Interviewer: How does our starting nanobody sit on its target, the bacterial ribonuclease VapC?

Target: MTEYLLDTNIWIGLARGEAGLQKRLQGLRVSQVHCCSVVRGELEFGARKSQRVEANLSGFARLLAPFDSAPFDDGAAARYGVIRAVLEAAGTPIGANDLMIAAVALARDWVVVSRNAREFIRVPGLRVEVW

Starting nanobody: QVQLQESGGGLVQAGDSLRLSCTTSGSDFSKYIFGWFRQAPGEEREFGASISVFGITNYADSVKGRFTISRDNAKNTVYLQMNSLKAEDTAVYYCAADGSISTTAPGNYAYWGQGTQVTVSS

Predicted complex (target, then binder):
Amino acid sequence: MTEYLLDTNIWIGLARGEAGLQKRLQGLRVSQVHCCSVVRGELEFGARKSQRVEANLSGFARLLAPFDSAPFDDGAAARYGVIRAVLEAAGTPIGANDLMIAAVALARDWVVVSRNAREFIRVPGLRVEVW
Amino acid sequence: QVQLQESGGGLVQAGDSLRLSCTTSGSDFSKYIFGWFRQAPGEEREFGASISVFGITNYADSVKGRFTISRDNAKNTVYLQMNSLKAEDTAVYYCAADGSISTTAPGNYAYWGQGTQVTVSS
């Protein structure tokens, strides 16, 4: 059964109630859909920079409550090192947070879902979907 | 692993309102979709309403505009507000739950309550 790690921009779209994203989740089980601590950090930052800090924090808390959030643990750290070495040797680095998100997904054999796969597709062995 | 118990049924007159409650026990209330189904004597169990893990609602045409499903994750409770009741709303009402993010199919619900009787007299 395929499992998905949703990038920050997907959670933002879901918080806005975008019907296309809800349709993509149709038929999936809650256990197939994941967040991670790096993504949560990006959502927290975005909410705290917004003009509606408390409303956005509460909204993300409610949205994320059904779903597990994977830590950046030692298994992810091992994948991070491999990915970073490969990407730097190839001259195609990606953003630091995207690198950590990719590492979590590789360690767990999850598909990364994003609105923009441009950086994620550079990661060897990572399965990526655009929703 | 989820146990469901309905309450709030009873005898009412046509045009009245009634609110059903479905209390859950066990863990992970927030991870479930919930639905209300109903079964009149001699009939098959029929979809009434559902509410997804995101709070998105769906209704059968026969109840749309009259019934409202809601959930309170803090109280582990699902509600069905039934307004403008008609004789044809007479049925046993069942609360159901499933681990899908979203489904409208009656056969996809894994967990069921025992039901509560609603009788609408004209």

Designer: All three binding loops meet a largely hydrophobic patch. In CDR3, Ile101 nestles against target Leu25, Leu28, Arg29 and Val30, and Asp98 forms a salt bridge with Arg29. The backbones of Gly99 and Ile101 hydrogen-bond to those of target Val30 and Leu28, respectively. Phe54 in CDR2 rests on target Leu25, Leu63 and Phe67. Lys31 in CDR1 lies against target Val30 and Pro66 and pairs with Asp68.

Numbering is sequential along each chain, without an antibody scheme. All structures and outcomes here are computed, and none is backed by experiment. Each variant is compared with the parent sequence, meaning the best design so far.

Interviewer: What does p.Ser100Ala do in the nanobody's CDR3?

Designer: It is predicted to be helpful and is kept. Serine grazes target Leu28, Arg29 and Val30, while alanine grazes only the first two, so the contacts don't explain the gain.

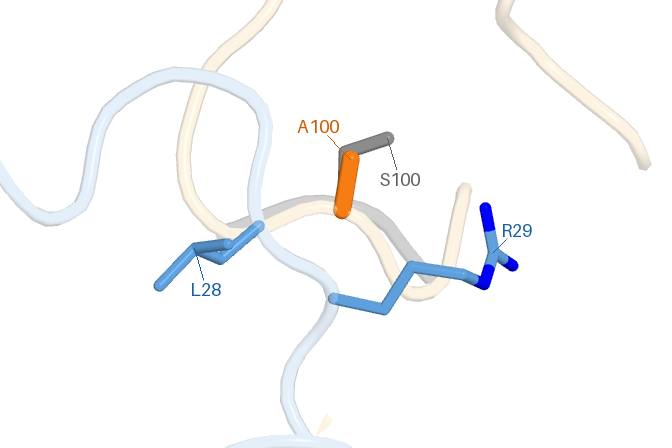
p.Ser100Ala beside target Leu28 and Arg29, with the old side chain gray, the new one orange and target residues blue. In every panel, a dashed line is a polar contact in that particular model; a bond that most other predictions lack is treated as absent in the text.

Interviewer: And p.Gly99Trp + p.Ile101Leu, on either side?

Designer: Computed binding drops sharply, so the parent sequence stays. Both original residues make backbone hydrogen bonds to the target, and the variant has no reliable placement. Tryptophan may be too bulky for that close approach, though the swaps aren't separated here.

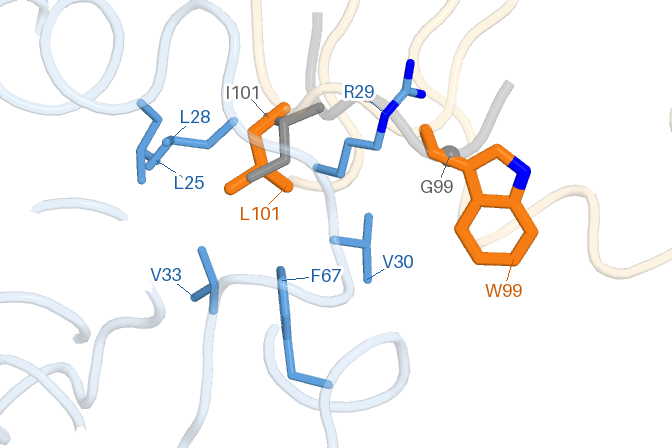
p.Gly99Trp + p.Ile101Leu with target Leu25, Leu28, Arg29 and Val30.

Interviewer: What about p.Val53Pro + p.Ile56Leu in CDR2?

Designer: The pair is predicted to be harmless but isn't adopted. Proline covers target Val30 and Pro66 as valine does. Leucine loses isoleucine's contact with target Gln22, suggesting that contact matters little.

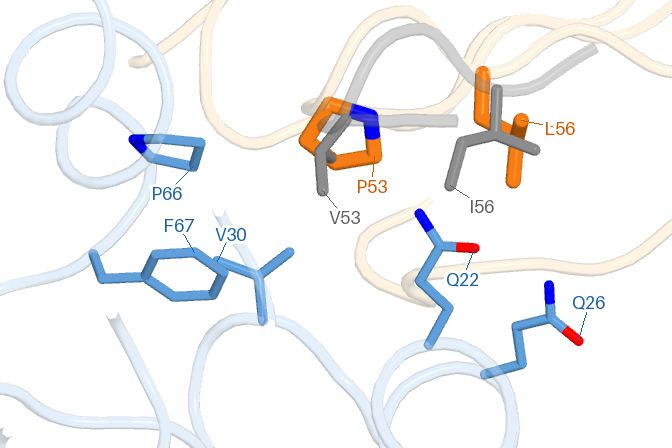
p.Val53Pro + p.Ile56Leu with target Gln22, Val30 and Pro66.

Interviewer: How does p.Ala100Ser + p.Ala105Ile fare?

Designer: It is a poorer predicted binder, with an uncertain pose. One swap undoes the earlier gain beside target Leu28 and Arg29. The other adds bulk where alanine has no stable target contact, perhaps disturbing CDR3's shape.

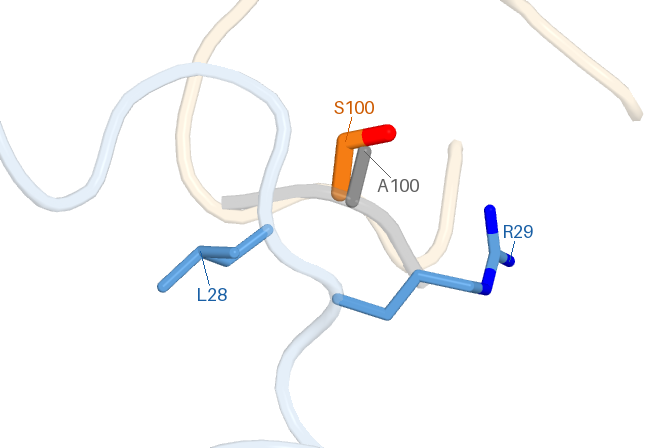
p.Ala100Ser beside target Leu28 and Arg29.

Interviewer: What happens with p.Lys31Tyr + p.Ile56Tyr + p.Ile101Gln?

Designer: That variant is far less likely to bind, by the model, and finds no convincing position. The original residues meet target Pro66, Gln22 and the Leu25 patch, respectively. Burying polar glutamine among hydrophobic side chains could be costly, but either tyrosine may contribute.

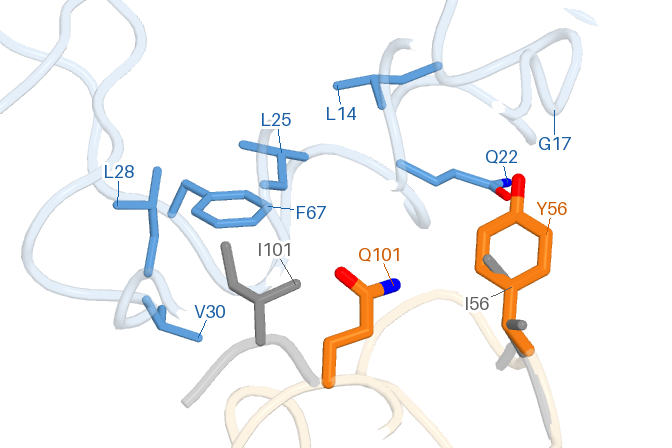
p.Ile56Tyr + p.Ile101Gln overlaid on the earlier design's pose, with target Gln22, Leu25 and Leu28.

Interviewer: And p.Phe29Ile + p.Ser30Arg in CDR1?

Designer: Computed binding goes up, and both swaps carry forward. Serine only brushes target Ala65 and Pro66, whereas arginine settles against Ala65, plausibly through its longer reach. Position 29 has no lasting target contact either way, but could influence the loop's shape.

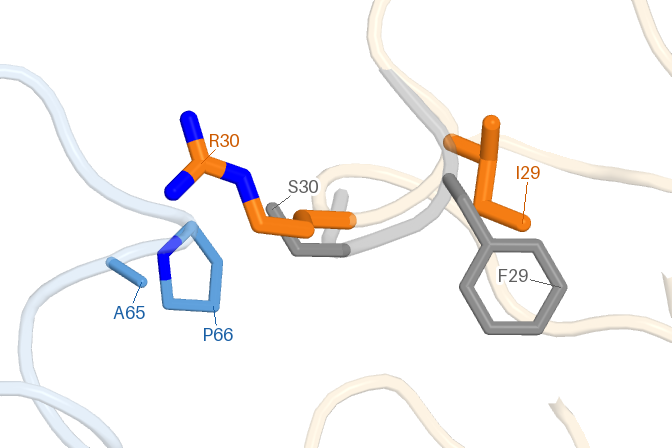
p.Phe29Ile + p.Ser30Arg with target Ala65 and Pro66.

Interviewer: What of p.Lys31Val + p.Ala100Gln + p.Ile101Tyr?

Designer: The combination is predicted to be very harmful, leaving no dependable pose. In the parent sequence, Lys31 touches target Pro66, while Ala100 and Ile101 lie along target Leu28 to Val30. Two larger side chains might crowd that stretch.

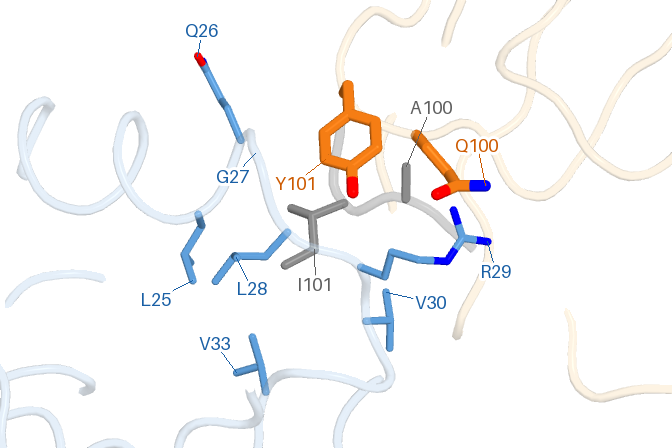
p.Ala100Gln + p.Ile101Tyr overlaid on the earlier design's pose, with target Leu25, Leu28, Arg29 and Val30.

Interviewer: How about p.Arg30Trp + p.Asp98Ser + p.Gly99Arg?

Designer: It is a much poorer predicted binder, with no clear docking position. Serine cannot replace aspartate's salt bridge to target Arg29, and the new arginine may repel that same residue. The contact with target Ala65 is also at stake, so the cause is ambiguous.

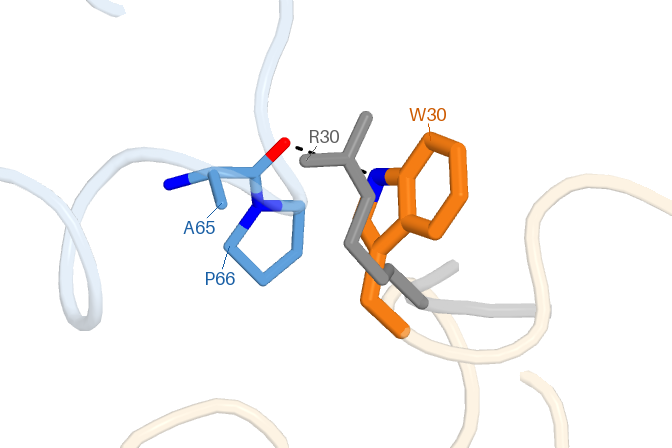
p.Arg30Trp beside target Ala65 and Pro66.

Interviewer: What does p.Ser102Gly do?

Designer: Computed binding is essentially unchanged, and serine stays. Either residue only skims target Gln26, so the hydroxyl seems to add little.

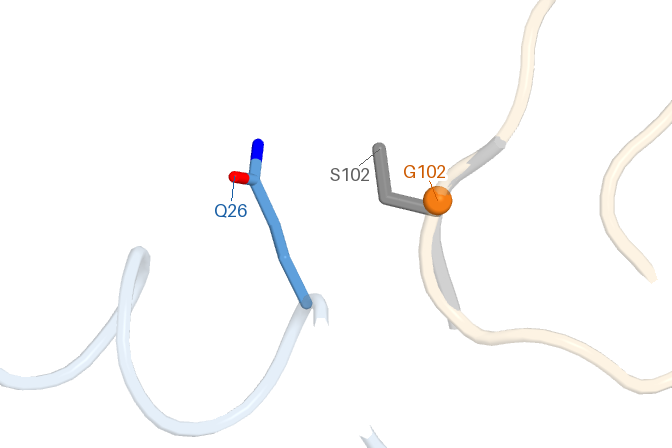
p.Ser102Gly beside target Gln26.

Interviewer: And p.Phe54His + p.Gly99Lys?

Designer: By the model, binding becomes much less likely, and the pose is unresolved. Histidine is more polar than phenylalanine and probably suits target Leu25, Leu63 and Phe67 less well. Lysine adds bulk and positive charge near target Arg29. Either could be responsible.

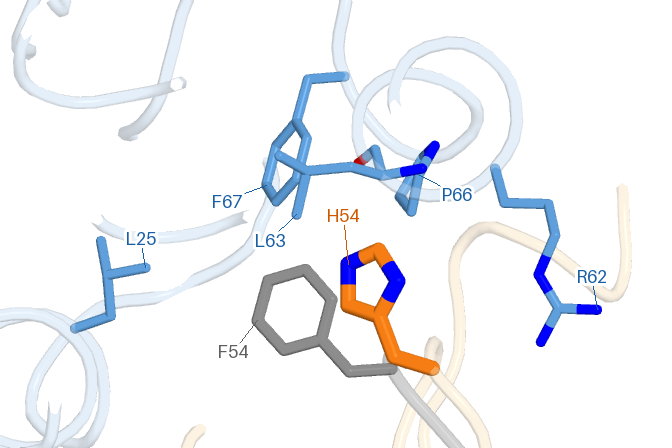
p.Phe54His overlaid on the earlier design's pose, with target Leu25, Leu63 and Phe67.

Interviewer: What comes of p.Gly99Glu + p.Ala100Ile + p.Ile101Ala?

Designer: Computed binding falls steeply, with no trustworthy placement. These swaps rewrite the segment lying along target Leu28 to Val30. Alanine probably cannot fill isoleucine's hydrophobic space, while its two neighbours grow larger.

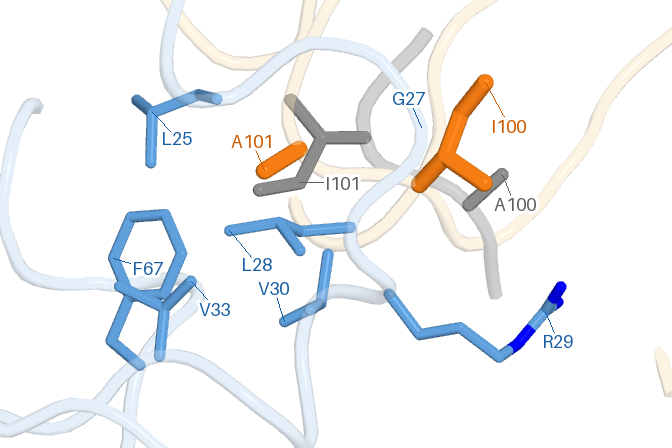
p.Ala100Ile + p.Ile101Ala with target Leu25, Leu28, Arg29 and Val30.

Interviewer: How does p.Ile33Ala in CDR1 fare?

Designer: It gives a better predicted binder and becomes the parent sequence. Neither residue consistently touches the target, but the nanobody's Ile56 picks up contact with target Gln22. A smaller side chain may let the neighbouring loops settle differently.

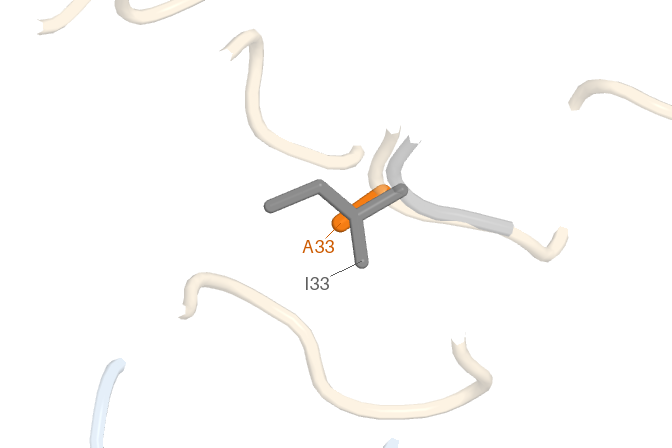
p.Ile33Ala, with no target residue close enough to draw.

Interviewer: What about p.Gly99Glu alone?

Designer: It is predicted to be harmful. The backbone hydrogen bond to target Val30 survives, but nanobody Val53 loses target Val30, and Ile101 loses target Arg29. A side chain here seems to shift the fit, even with a charge complementary to Arg29.

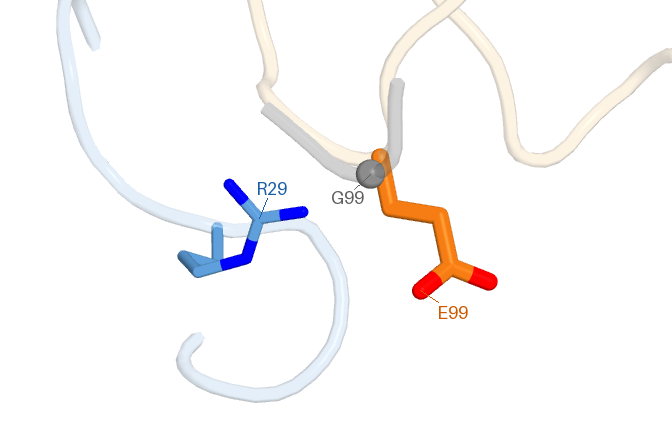
p.Gly99Glu beside target Arg29.

Interviewer: And p.Asp98Phe + p.Gly99Phe + p.Ile101Val?

Designer: This is a far poorer predicted binder that cannot be placed with confidence. It removes the charge facing target Arg29, adds a ring near Val30 and shortens the side chain reaching Leu25. Extra hydrophobicity apparently cannot replace those specific matches.

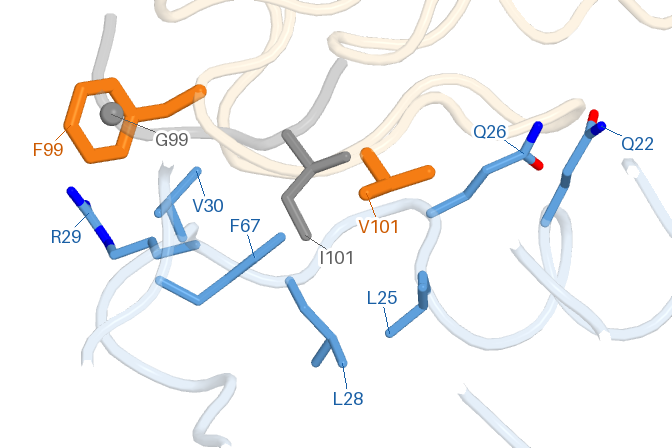
p.Gly99Phe + p.Ile101Val with target Leu25, Leu28, Arg29 and Val30.

Interviewer: What happens with p.Gly99Ile + p.Ser102Val?

Designer: Computed binding goes down a long way, and no credible pose remains. Glycine bonds to target Val30, and serine now leans on target Gln26. Both replacements branch close to the backbone, which might restrict the loop's shape.

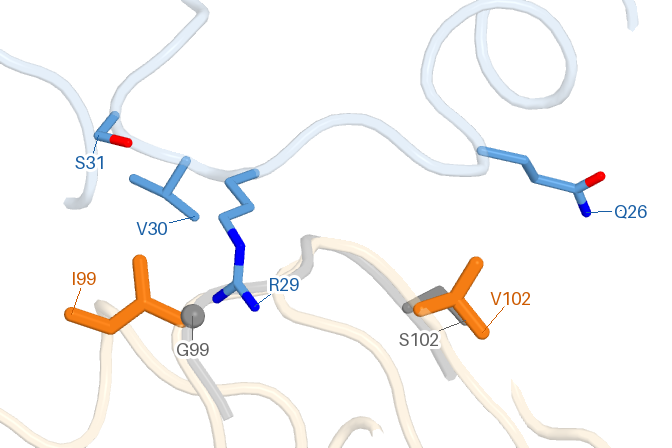
p.Gly99Ile + p.Ser102Val with target Gln26, Arg29 and Val30.

Interviewer: What does p.Asp98Arg do?

Designer: Alone, it makes binding far less likely, by the model, and leaves the placement uncertain. The salt bridge partner of target Arg29 becomes another positive charge, so repulsion probably replaces attraction.

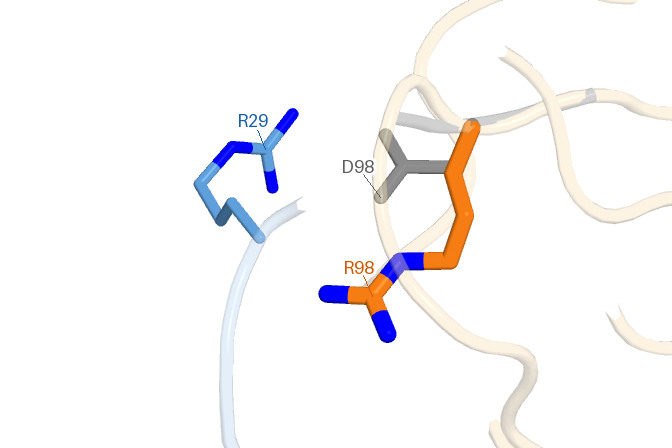
p.Asp98Arg overlaid on the earlier design's pose, beside target Arg29.

Interviewer: And p.Ile101Leu by itself?

Designer: Computed binding goes down, so isoleucine stays. Leucine keeps the backbone hydrogen bond and the contacts with target Leu25, Leu28, Val30 and Phe67, but loses Arg29. The two side chains are the same size, so their branching appears to matter.

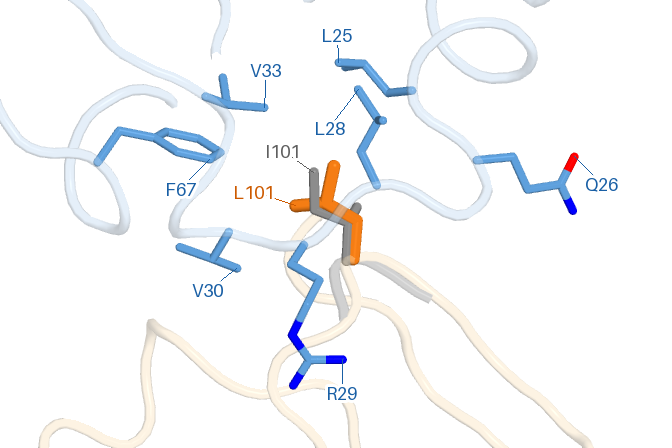
p.Ile101Leu with target Leu25, Leu28, Arg29, Val30 and Phe67.

Interviewer: How about p.Ser102Gly + p.Thr104Ile + p.Pro106Ser?

Designer: Together they are predicted to be helpful and are kept. Where serine rests against target Gln26, glycine makes a backbone-to-backbone hydrogen bond. Nanobody Ile101 also gains Gln26, although Val53 loses target Val30 and Ile56 loses target Gln22. Positions 104 and 106 have no persistent target contact before or after. Glycine alone is neutral in an earlier parent sequence, so the gain may depend on reshaping the loop as a whole.

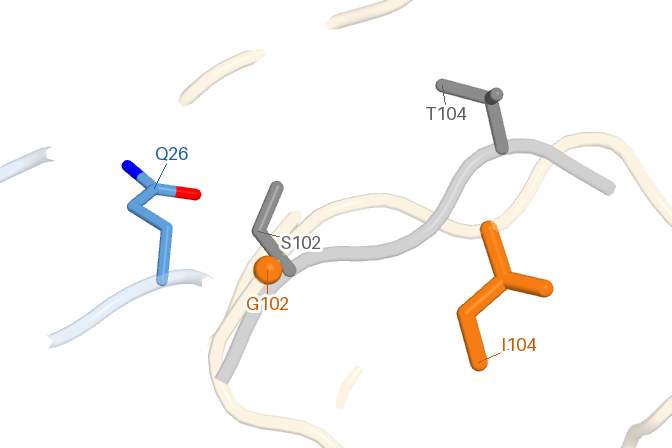
p.Ser102Gly + p.Thr104Ile with target Gln26.

Interviewer: Which design comes out best overall?

Designer: That variant, a far better predicted binder than the start, with a confidently modelled interface. It carries p.Phe29Ile + p.Ser30Arg + p.Ile33Ala + p.Ser100Ala + p.Ser102Gly + p.Thr104Ile + p.Pro106Ser.

Its sequence is: QVQLQESGGGLVQAGDSLRLSCTTSGSDIRKYAFGWFRQAPGEEREFGASISVFGITNYADSVKGRFTISRDNAKNTVYLQMNSLKAEDTAVYYCAADGAIGTIASGNYAYWGQGTQVTVSS

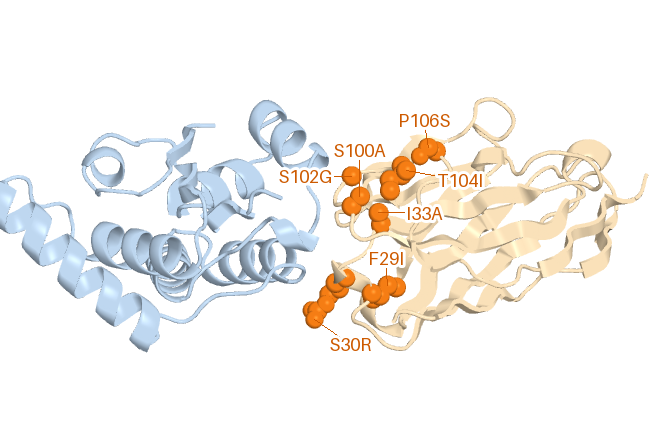
The final complex, with the target pale blue, the nanobody pale orange and side chains that differ from the start as orange spheres.

Interviewer: What does this target want from a binder?

Designer: The predictions favor a CDR3 whose backbone hydrogen-bonds to target Gln26, Leu28 and Val30. That loop does best with acidic Asp98 facing target Arg29, glycine at 99, small alanine at 100 and branched, hydrophobic Ile101. Alongside it, aromatic Phe54 covers target Leu25, Leu63 and Phe67, while nanobody Arg30, Lys31 and Val53 line the edge at target Ala65 and Pro66.

The predictions argue against a positive charge at 98, a side chain at 99 or replacing Ile101, even with leucine, although much of that evidence comes from combined swaps. The computed gains come from keeping this core and adjusting its surroundings, including residues with no steady hold on the target.